Researcher: The target is a DUF4145 domain-containing protein from Streptomyces: MTGTTLEVHVRALCVKHSVDIALPNGSPKKADTMNADLKKAGVYDGLRQKQITAWMDLRNKAAHGDYAEYDKAQVRLFIDGVRDFMVKYPA

The starting design is an 89-residue minibinder: SKAVRSARRAIAAQADLFEDVDLPEDARNLHRQIIRFGRDLIDNLPKKDLKKARKRIKKFRKKAKKVFGDDADIVLNMLRLFERLIRSQ

In silico complex, binder last:
Amino acid sequence: MTGTTLEVHVRALCVKHSVDIALPNGSPKKADTMNADLKKAGVYDGLRQKQITAWMDLRNKAAHGDYAEYDKAQVRLFIDGVRDFMVKYPA
Amino acid sequence: SKAVRSARRAIAAQADLFEDVDLPEDARNLHRQIIRFGRDLIDNLPKKDLKKARKRIKKFRKKAKKVFGDDADIVLNMLRLFERLIRSQ
């Protein structure tokens, strides 16, 4: 329940493309580390990496203050964008 | 209105997303044209000619597919936002 659809998908992409999901000490990688590693592995380019970072930041800010009415358009872009990303980059 | 303010923030965030990305010149130019269009649309509602705006969005959509290829969805989603804003008028 604490994980998001986006982070779950990013982790699944790591597994699909043989990108480690744990640090050398065995701790799970954070979402932004997995995102960067997928770009380094060539799964997607820098524009996608920046888009995913922005989506994760939006999610974090929404959890903080819940200003959804002021950010309705950003949330719509987020929902549509994540869906399209998952279709284009299936795990 | 709240919808207008929200759309303006989304356009600004989208513009910032592309600022430091290494894009071909034609893709960067098209992205800037779409951002300028969106700002103009917002600043001139409800007096904007919505029929002309819809035609412009269709042209942007076709060009975005050609210029951005596999990455066009990032720009196409923003154009969908503009269409939703128009329909809410």

Where do they meet?

Modeller: On a mostly helical target surface. Binder helix 1 runs from target E69, Y70 and A73 across to L47, K50 and Q51. Binder helix 4 meets target L47 and L77, along with charged residues including R48, D80, D84 and K88. All structures and binding effects here are computed, and would need experiments to confirm them.

Researcher: The first trial pairs K2Y with N77E. Binder K2 forms a salt bridge with target E69, and binder N77 hydrogen-bonds to target D84. Briefly, what do they do to binding?

Modeller: They are predicted to impair it, and no reliable bound arrangement emerges. Removing a salt bridge and placing an acid near target D84 could each hurt, but their effects can't be separated.

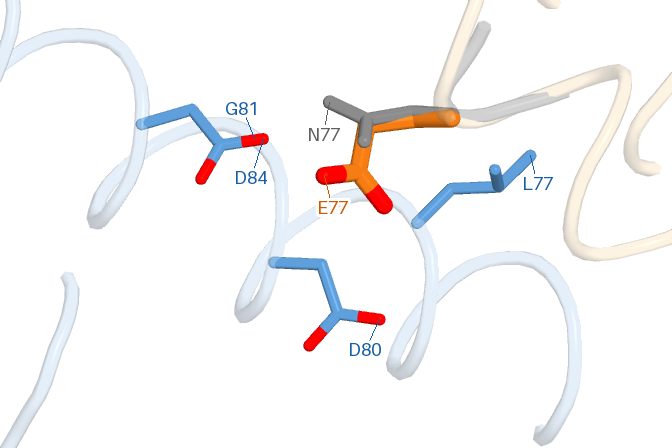
N77E with target L77, D80, G81 and D84, showing the old side chain in gray, the new in orange and target residues in blue. Only one of the repeated predictions is pictured each time, with dashes for its possible hydrogen bonds; the text counts only contacts that most of the models share.

Researcher: Binder D20, in helix 1, only grazes target K50. Quick sanity check on D20Y: gain, loss, or wash?

Modeller: A predicted loss, so the starting design remains the current lead. The variant can't be placed on the target with confidence, perhaps because the ring is too bulky here.

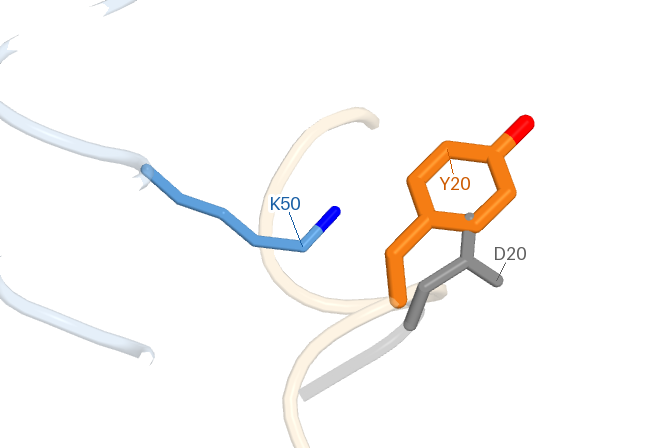
D20Y laid onto the earlier design's pose, with target K50.

Researcher: Binder M78, in helix 4, lightly brushes target L77. What happens when the binder carries M78I?

Modeller: Predicted binding improves greatly, and this becomes the current lead. I78 packs against target L77, as does binder N77, which also hydrogen-bonds to that leucine's backbone. Binder R80 gains a salt bridge with target D84, while some contacts to target E69 and K88 drop away. The compact, branched isoleucine may seat the helix better than flexible methionine.

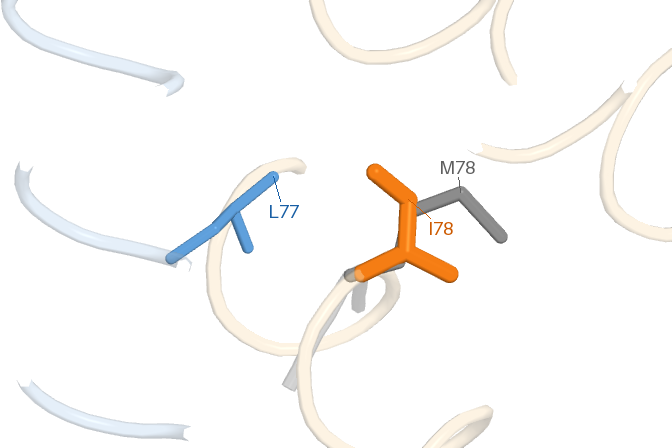
M78I with target L77.

Researcher: R80H replaces the binder arginine now paired with target D84. Its effect on binding?

Modeller: It impairs it severely in the prediction. Histidine makes no lasting target contact, and binder N77 and L81 lose their hold on target L77, with N77 turning back to target D84. Shorter and mostly neutral, histidine probably can't supply a salt bridge that also steadies the nearby packing.

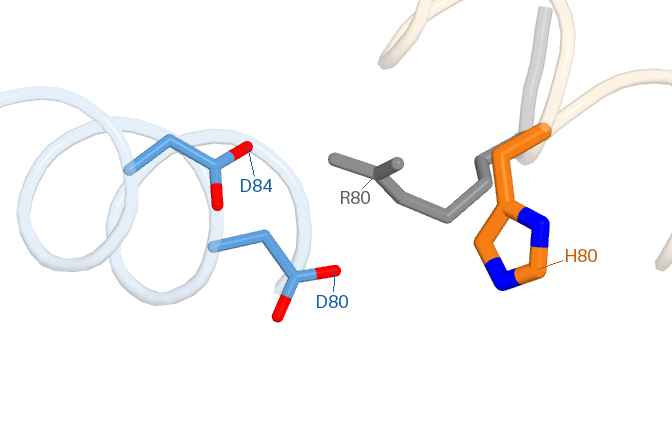
R80H with target D80 and D84.

Researcher: Binder A13, in helix 1, just reaches target Q74. Is A13S a gain, loss, or wash?

Modeller: A computed wash, and it isn't kept. Serine remains at the fringe of target Q74, and its hydroxyl apparently finds no useful partner there.

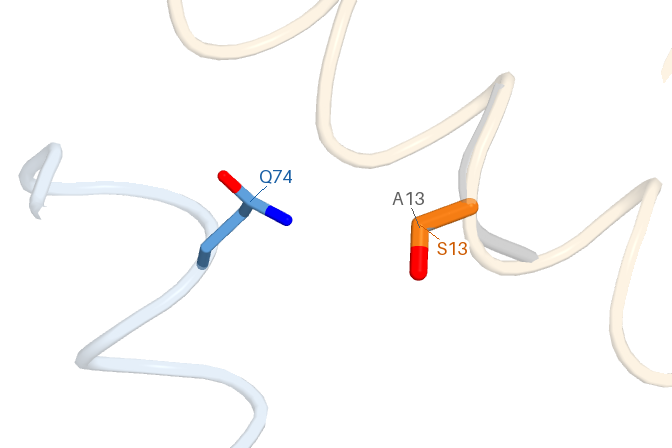
A13S with target Q74.

Researcher: Binder L76 sits in helix 4 without a consistent target contact. What happens with L76I?

Modeller: Binding is expected to stay level, so the current lead stands. Isoleucine doesn't engage the target either. Binder Q14 gains packing on target L77 while binder D73 loses packing on target K88, possibly an even exchange.

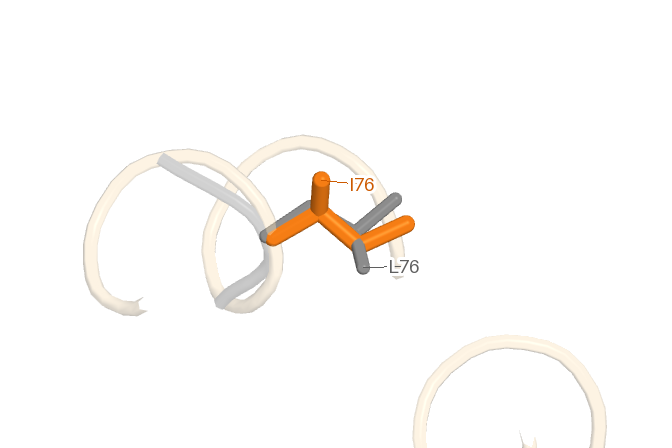
L76I, with no target residue close enough to draw.

Researcher: Binder D16, in helix 1, skims target K50, and binder K48 lies in a loop off the interface. Briefly, D16K with K48S and binding?

Modeller: No appreciable predicted effect, and neither is kept. K16 still only skims target K50, and S48 stays unengaged. Both positions may be too peripheral for their charges to matter much.

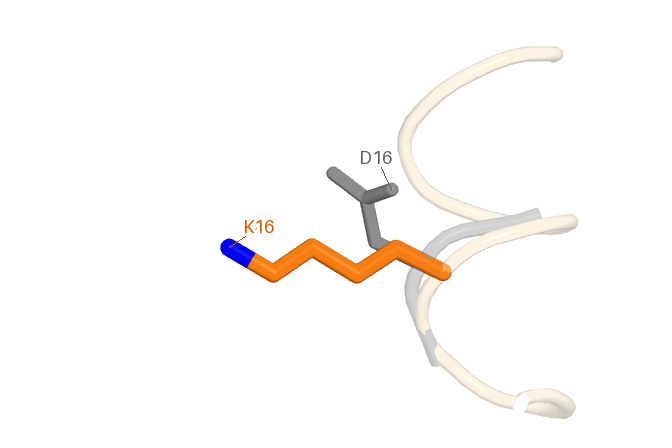
D16K, with no target residue near enough to show.

Researcher: Neither binder K65, in helix 3, nor L76 holds onto the target. K65E together with L76I: gain, loss, or wash?

Modeller: A predicted gain, and both enter the current lead. Neither new residue makes steady target contact. Elsewhere, target K88 regains a hydrogen bond to the backbone of binder D70 and a salt bridge with binder D73. Binder Q14 packs against target L77, while binder L81 leaves target A73. L76I alone makes little difference, which points to K65E or the combination, but the contacts don't reveal how.

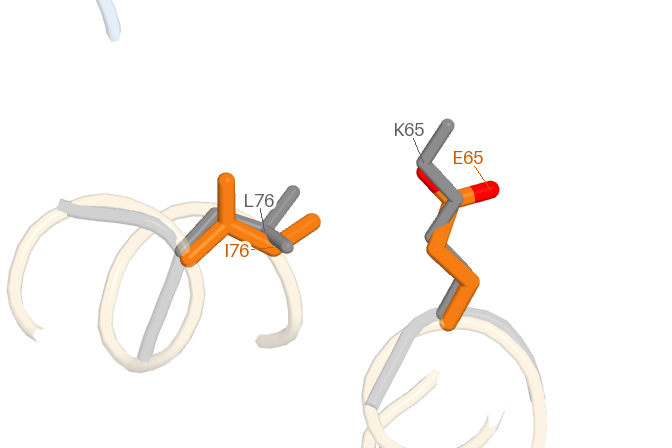
K65E and L76I, with no target residue close enough to draw.

Researcher: Binder R87, near the end of helix 4, has no regular partner on the target. What happens with R87A?

Modeller: Modelled binding stays level, and the change isn't adopted. Alanine has no partner either, and although binder L17 loses packing on target L47, the arginine seems dispensable.

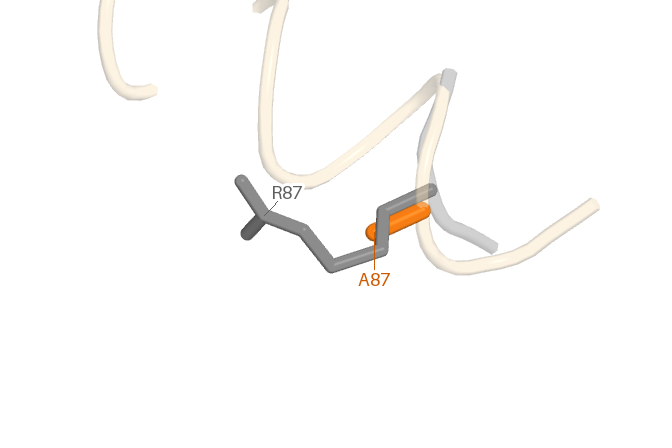
R87A, with no target residue within drawing range.

Researcher: A13S comes up again on the current lead, where binder A13 still grazes target Q74. Any effect on binding?

Modeller: Essentially none is predicted, so alanine stays. Serine's contact is just as marginal. Among small shifts, target K50 gains a hydrogen bond to the backbone of binder D16 and loses packing from binder V21. Either small residue appears acceptable.

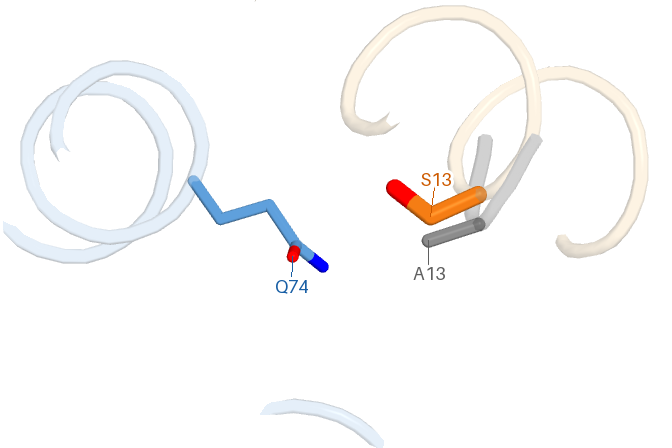
A13S beside target Q74.

Researcher: Binder D71, in helix 4, packs against target L47 and forms a salt bridge with target R48, close to the like-charged target D45. Quick check on D71E: gain, loss, or wash?

Modeller: A computed loss. Glutamate keeps the bridge and hydrogen-bonds to target Y89, but packs against target D45 and R48 in place of L47. The extra methylene may press two acids together at the expense of hydrophobic contact, outweighing the new bond.

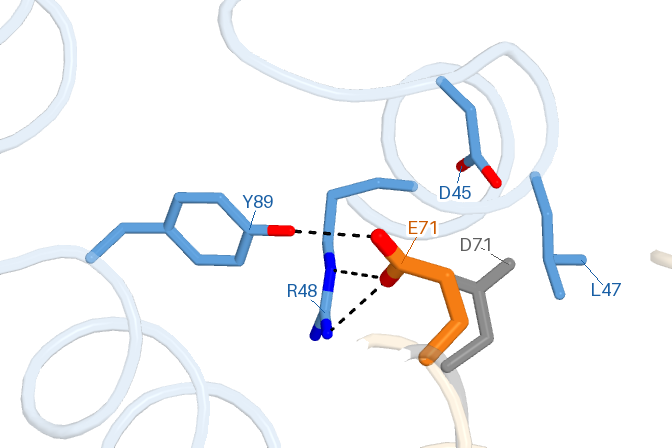
D71E with target D45, L47, R48 and Y89.

Researcher: Binder A53, in helix 3, makes no sustained target contact. What happens when the binder carries A53S?

Modeller: Binding is predicted to stay level, and the current lead is unchanged. Serine is also off the interface, which probably explains the indifference, though binder Q14 slips off target L77.

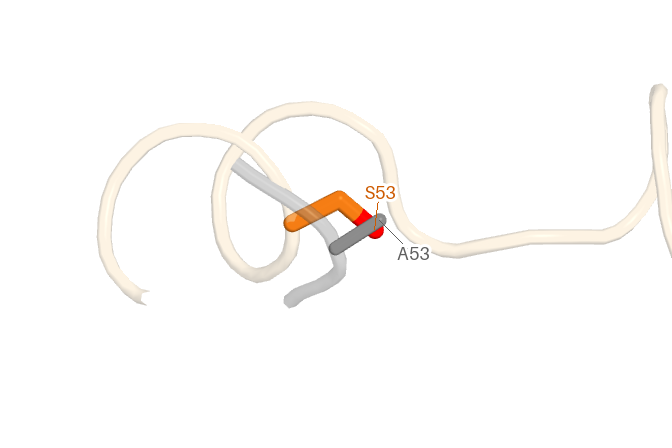
A53S, with no target residue near enough to show.

Researcher: D20A changes the binder aspartate at the edge of target K50. Briefly, what does it do to binding?

Modeller: It improves it in the prediction, and joins the current lead. Alanine packs against target K50. Binder F68 gains packing on target L47 and binder I74 on target Q51, while binder L17 gives up some contacts. An acid beside lysine looks attractive, but this one hardly engages it. A methyl group may fit more closely against the lysine's hydrocarbon stem.

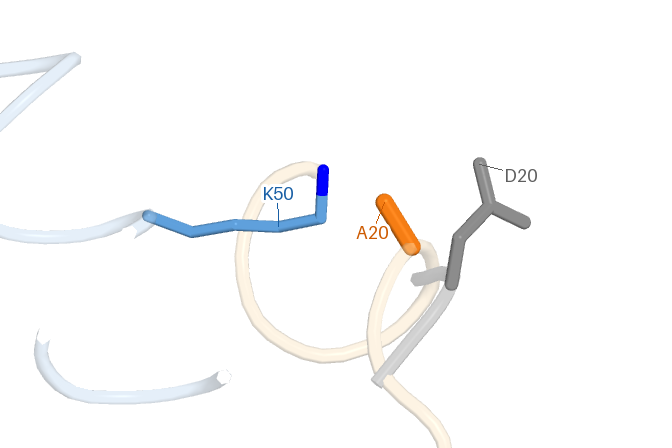
D20A with target K50.

Researcher: With binder A20 resting against target K50, is A20W a gain, loss, or wash?

Modeller: A large predicted loss, with no dependable placement on the target. Tryptophan's double ring probably can't fit where alanine sits.

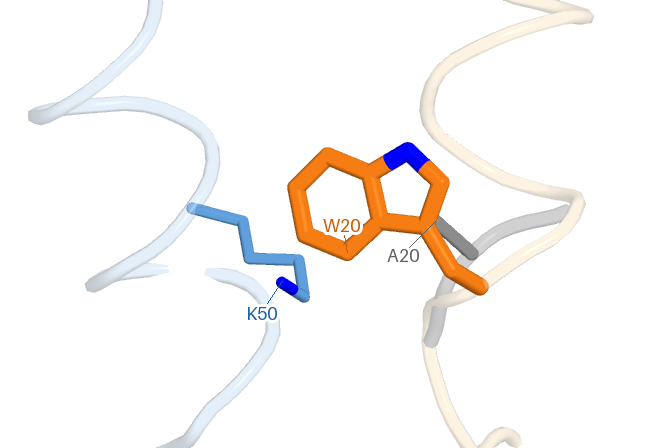
A20W laid onto the earlier design's pose, with target K50.

Researcher: And what happens with A20Y, at that same contact with target K50?

Modeller: Predicted binding deteriorates sharply, and the bound arrangement is again uncertain. Tyrosine fares worse than both aspartate and alanine here, which, together with tryptophan, suggests a size limit.

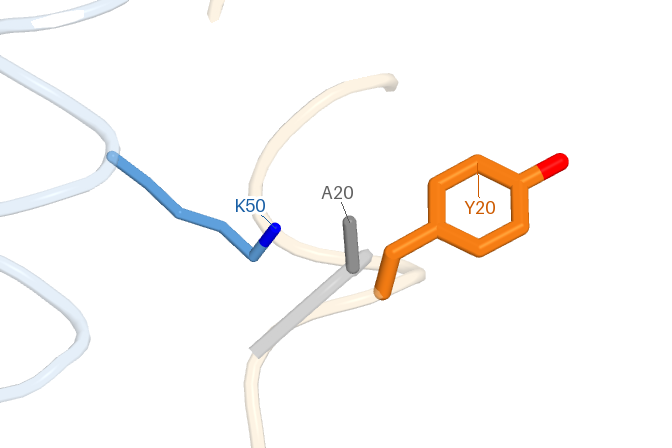
A20Y laid onto the earlier design's pose, with target K50.

Researcher: Binder R80 still forms its salt bridge with target D84. Briefly, R80V and binding?

Modeller: It is predicted to impair it greatly. Valine finds no stable target contact, and binder N77 loses both its packing and its hydrogen bond with target L77. Histidine shows the same pattern, so arginine's reach and charge probably support this whole patch.

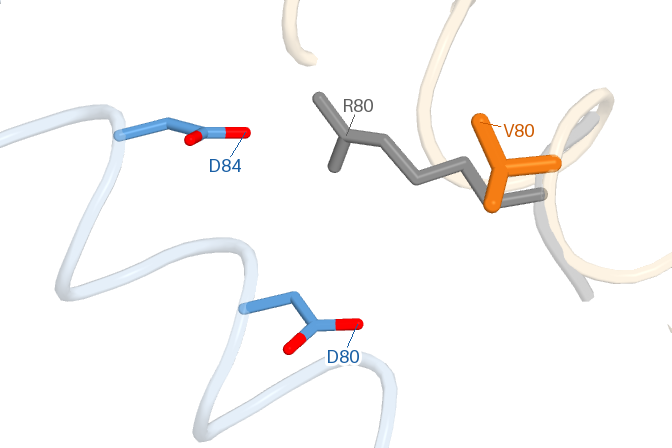
R80V with target D80 and D84.

Researcher: In binder helix 4, A72 brushes target K88, and L81 now lies against target A73 and L77. A72Y with L81K: gain, loss, or wash?

Modeller: A heavy computed loss, without a trustworthy model of the complex. Lysine may bring charge into a hydrophobic contact, and tyrosine may crowd its surroundings. Either or both could be responsible.

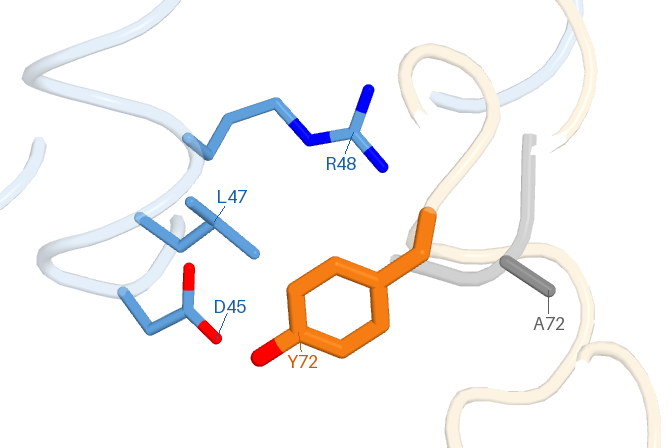
A72Y laid onto the earlier design's pose, with target D45, L47 and R48.

Researcher: Binder R9, in helix 1, packs against target Y70 and forms a salt bridge with target D71, though it is near the positive target K61. Binder L23, in a loop, just reaches target L47. What happens with R9T and L23R together?

Modeller: Binding is expected to deteriorate badly, and the variant has no convincing bound position. Threonine can't replace the salt bridge, and arginine may be unwelcome beside target L47, but neither change is isolated.

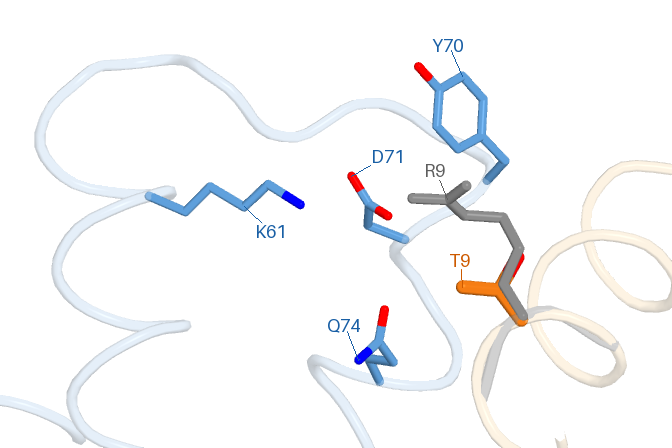
R9T laid onto the earlier design's pose, with target K61, Y70, D71 and Q74.

Researcher: Which design comes out best overall?

Modeller: The one carrying M78I, K65E, L76I and D20A. It is predicted to bind far better than the start, with a confidently modelled interface: SKAVRSARRAIAAQADLFEAVDLPEDARNLHRQIIRFGRDLIDNLPKKDLKKARKRIKKFRKKAEKVFGDDADIVINILRLFERLIRSQ

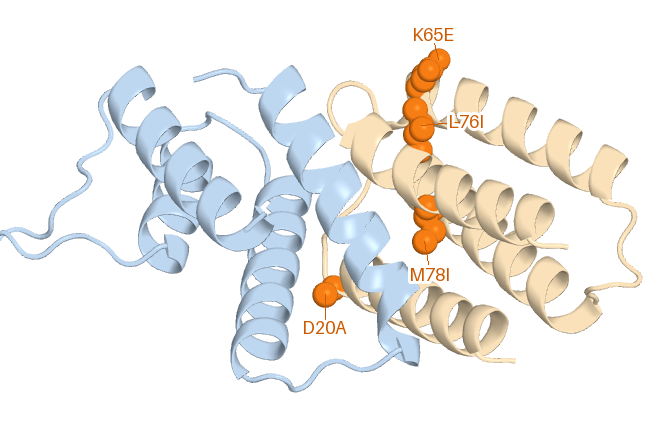
The whole final complex, with the target pale blue, the binder pale orange and side chains that differ from the start as orange spheres.

Researcher: So what does this target want from a binder?

Modeller: The predictions favor close hydrophobic packing around two target leucines. Target L77 takes binder N77, I78 and L81, with branched isoleucine much preferred to methionine at 78. Target L47 and nearby K50 and Q51 take binder L17, F18, V21, F68 and I74, with a small alanine favored at binder position 20.

They also favor charged partners of suitable length: arginine at binder 80 for target D84, and aspartate over glutamate at binder 71 for target R48. Binder D73 pairs with target R48 and K88. In helix 1, binder R9 pairs with target D71 and binder S6 hydrogen-bonds to the target backbone, though no single change tests D73, R9 or S6.

The predictions argue against aromatic bulk at binder 20 and shorter, neutral residues at binder 80. They also disfavor K2Y with N77E, A72Y with L81K, and R9T with L23R, each judged only as a pair. Changes away from the interface mostly leave predicted binding level, with K65E plus L76I the exception.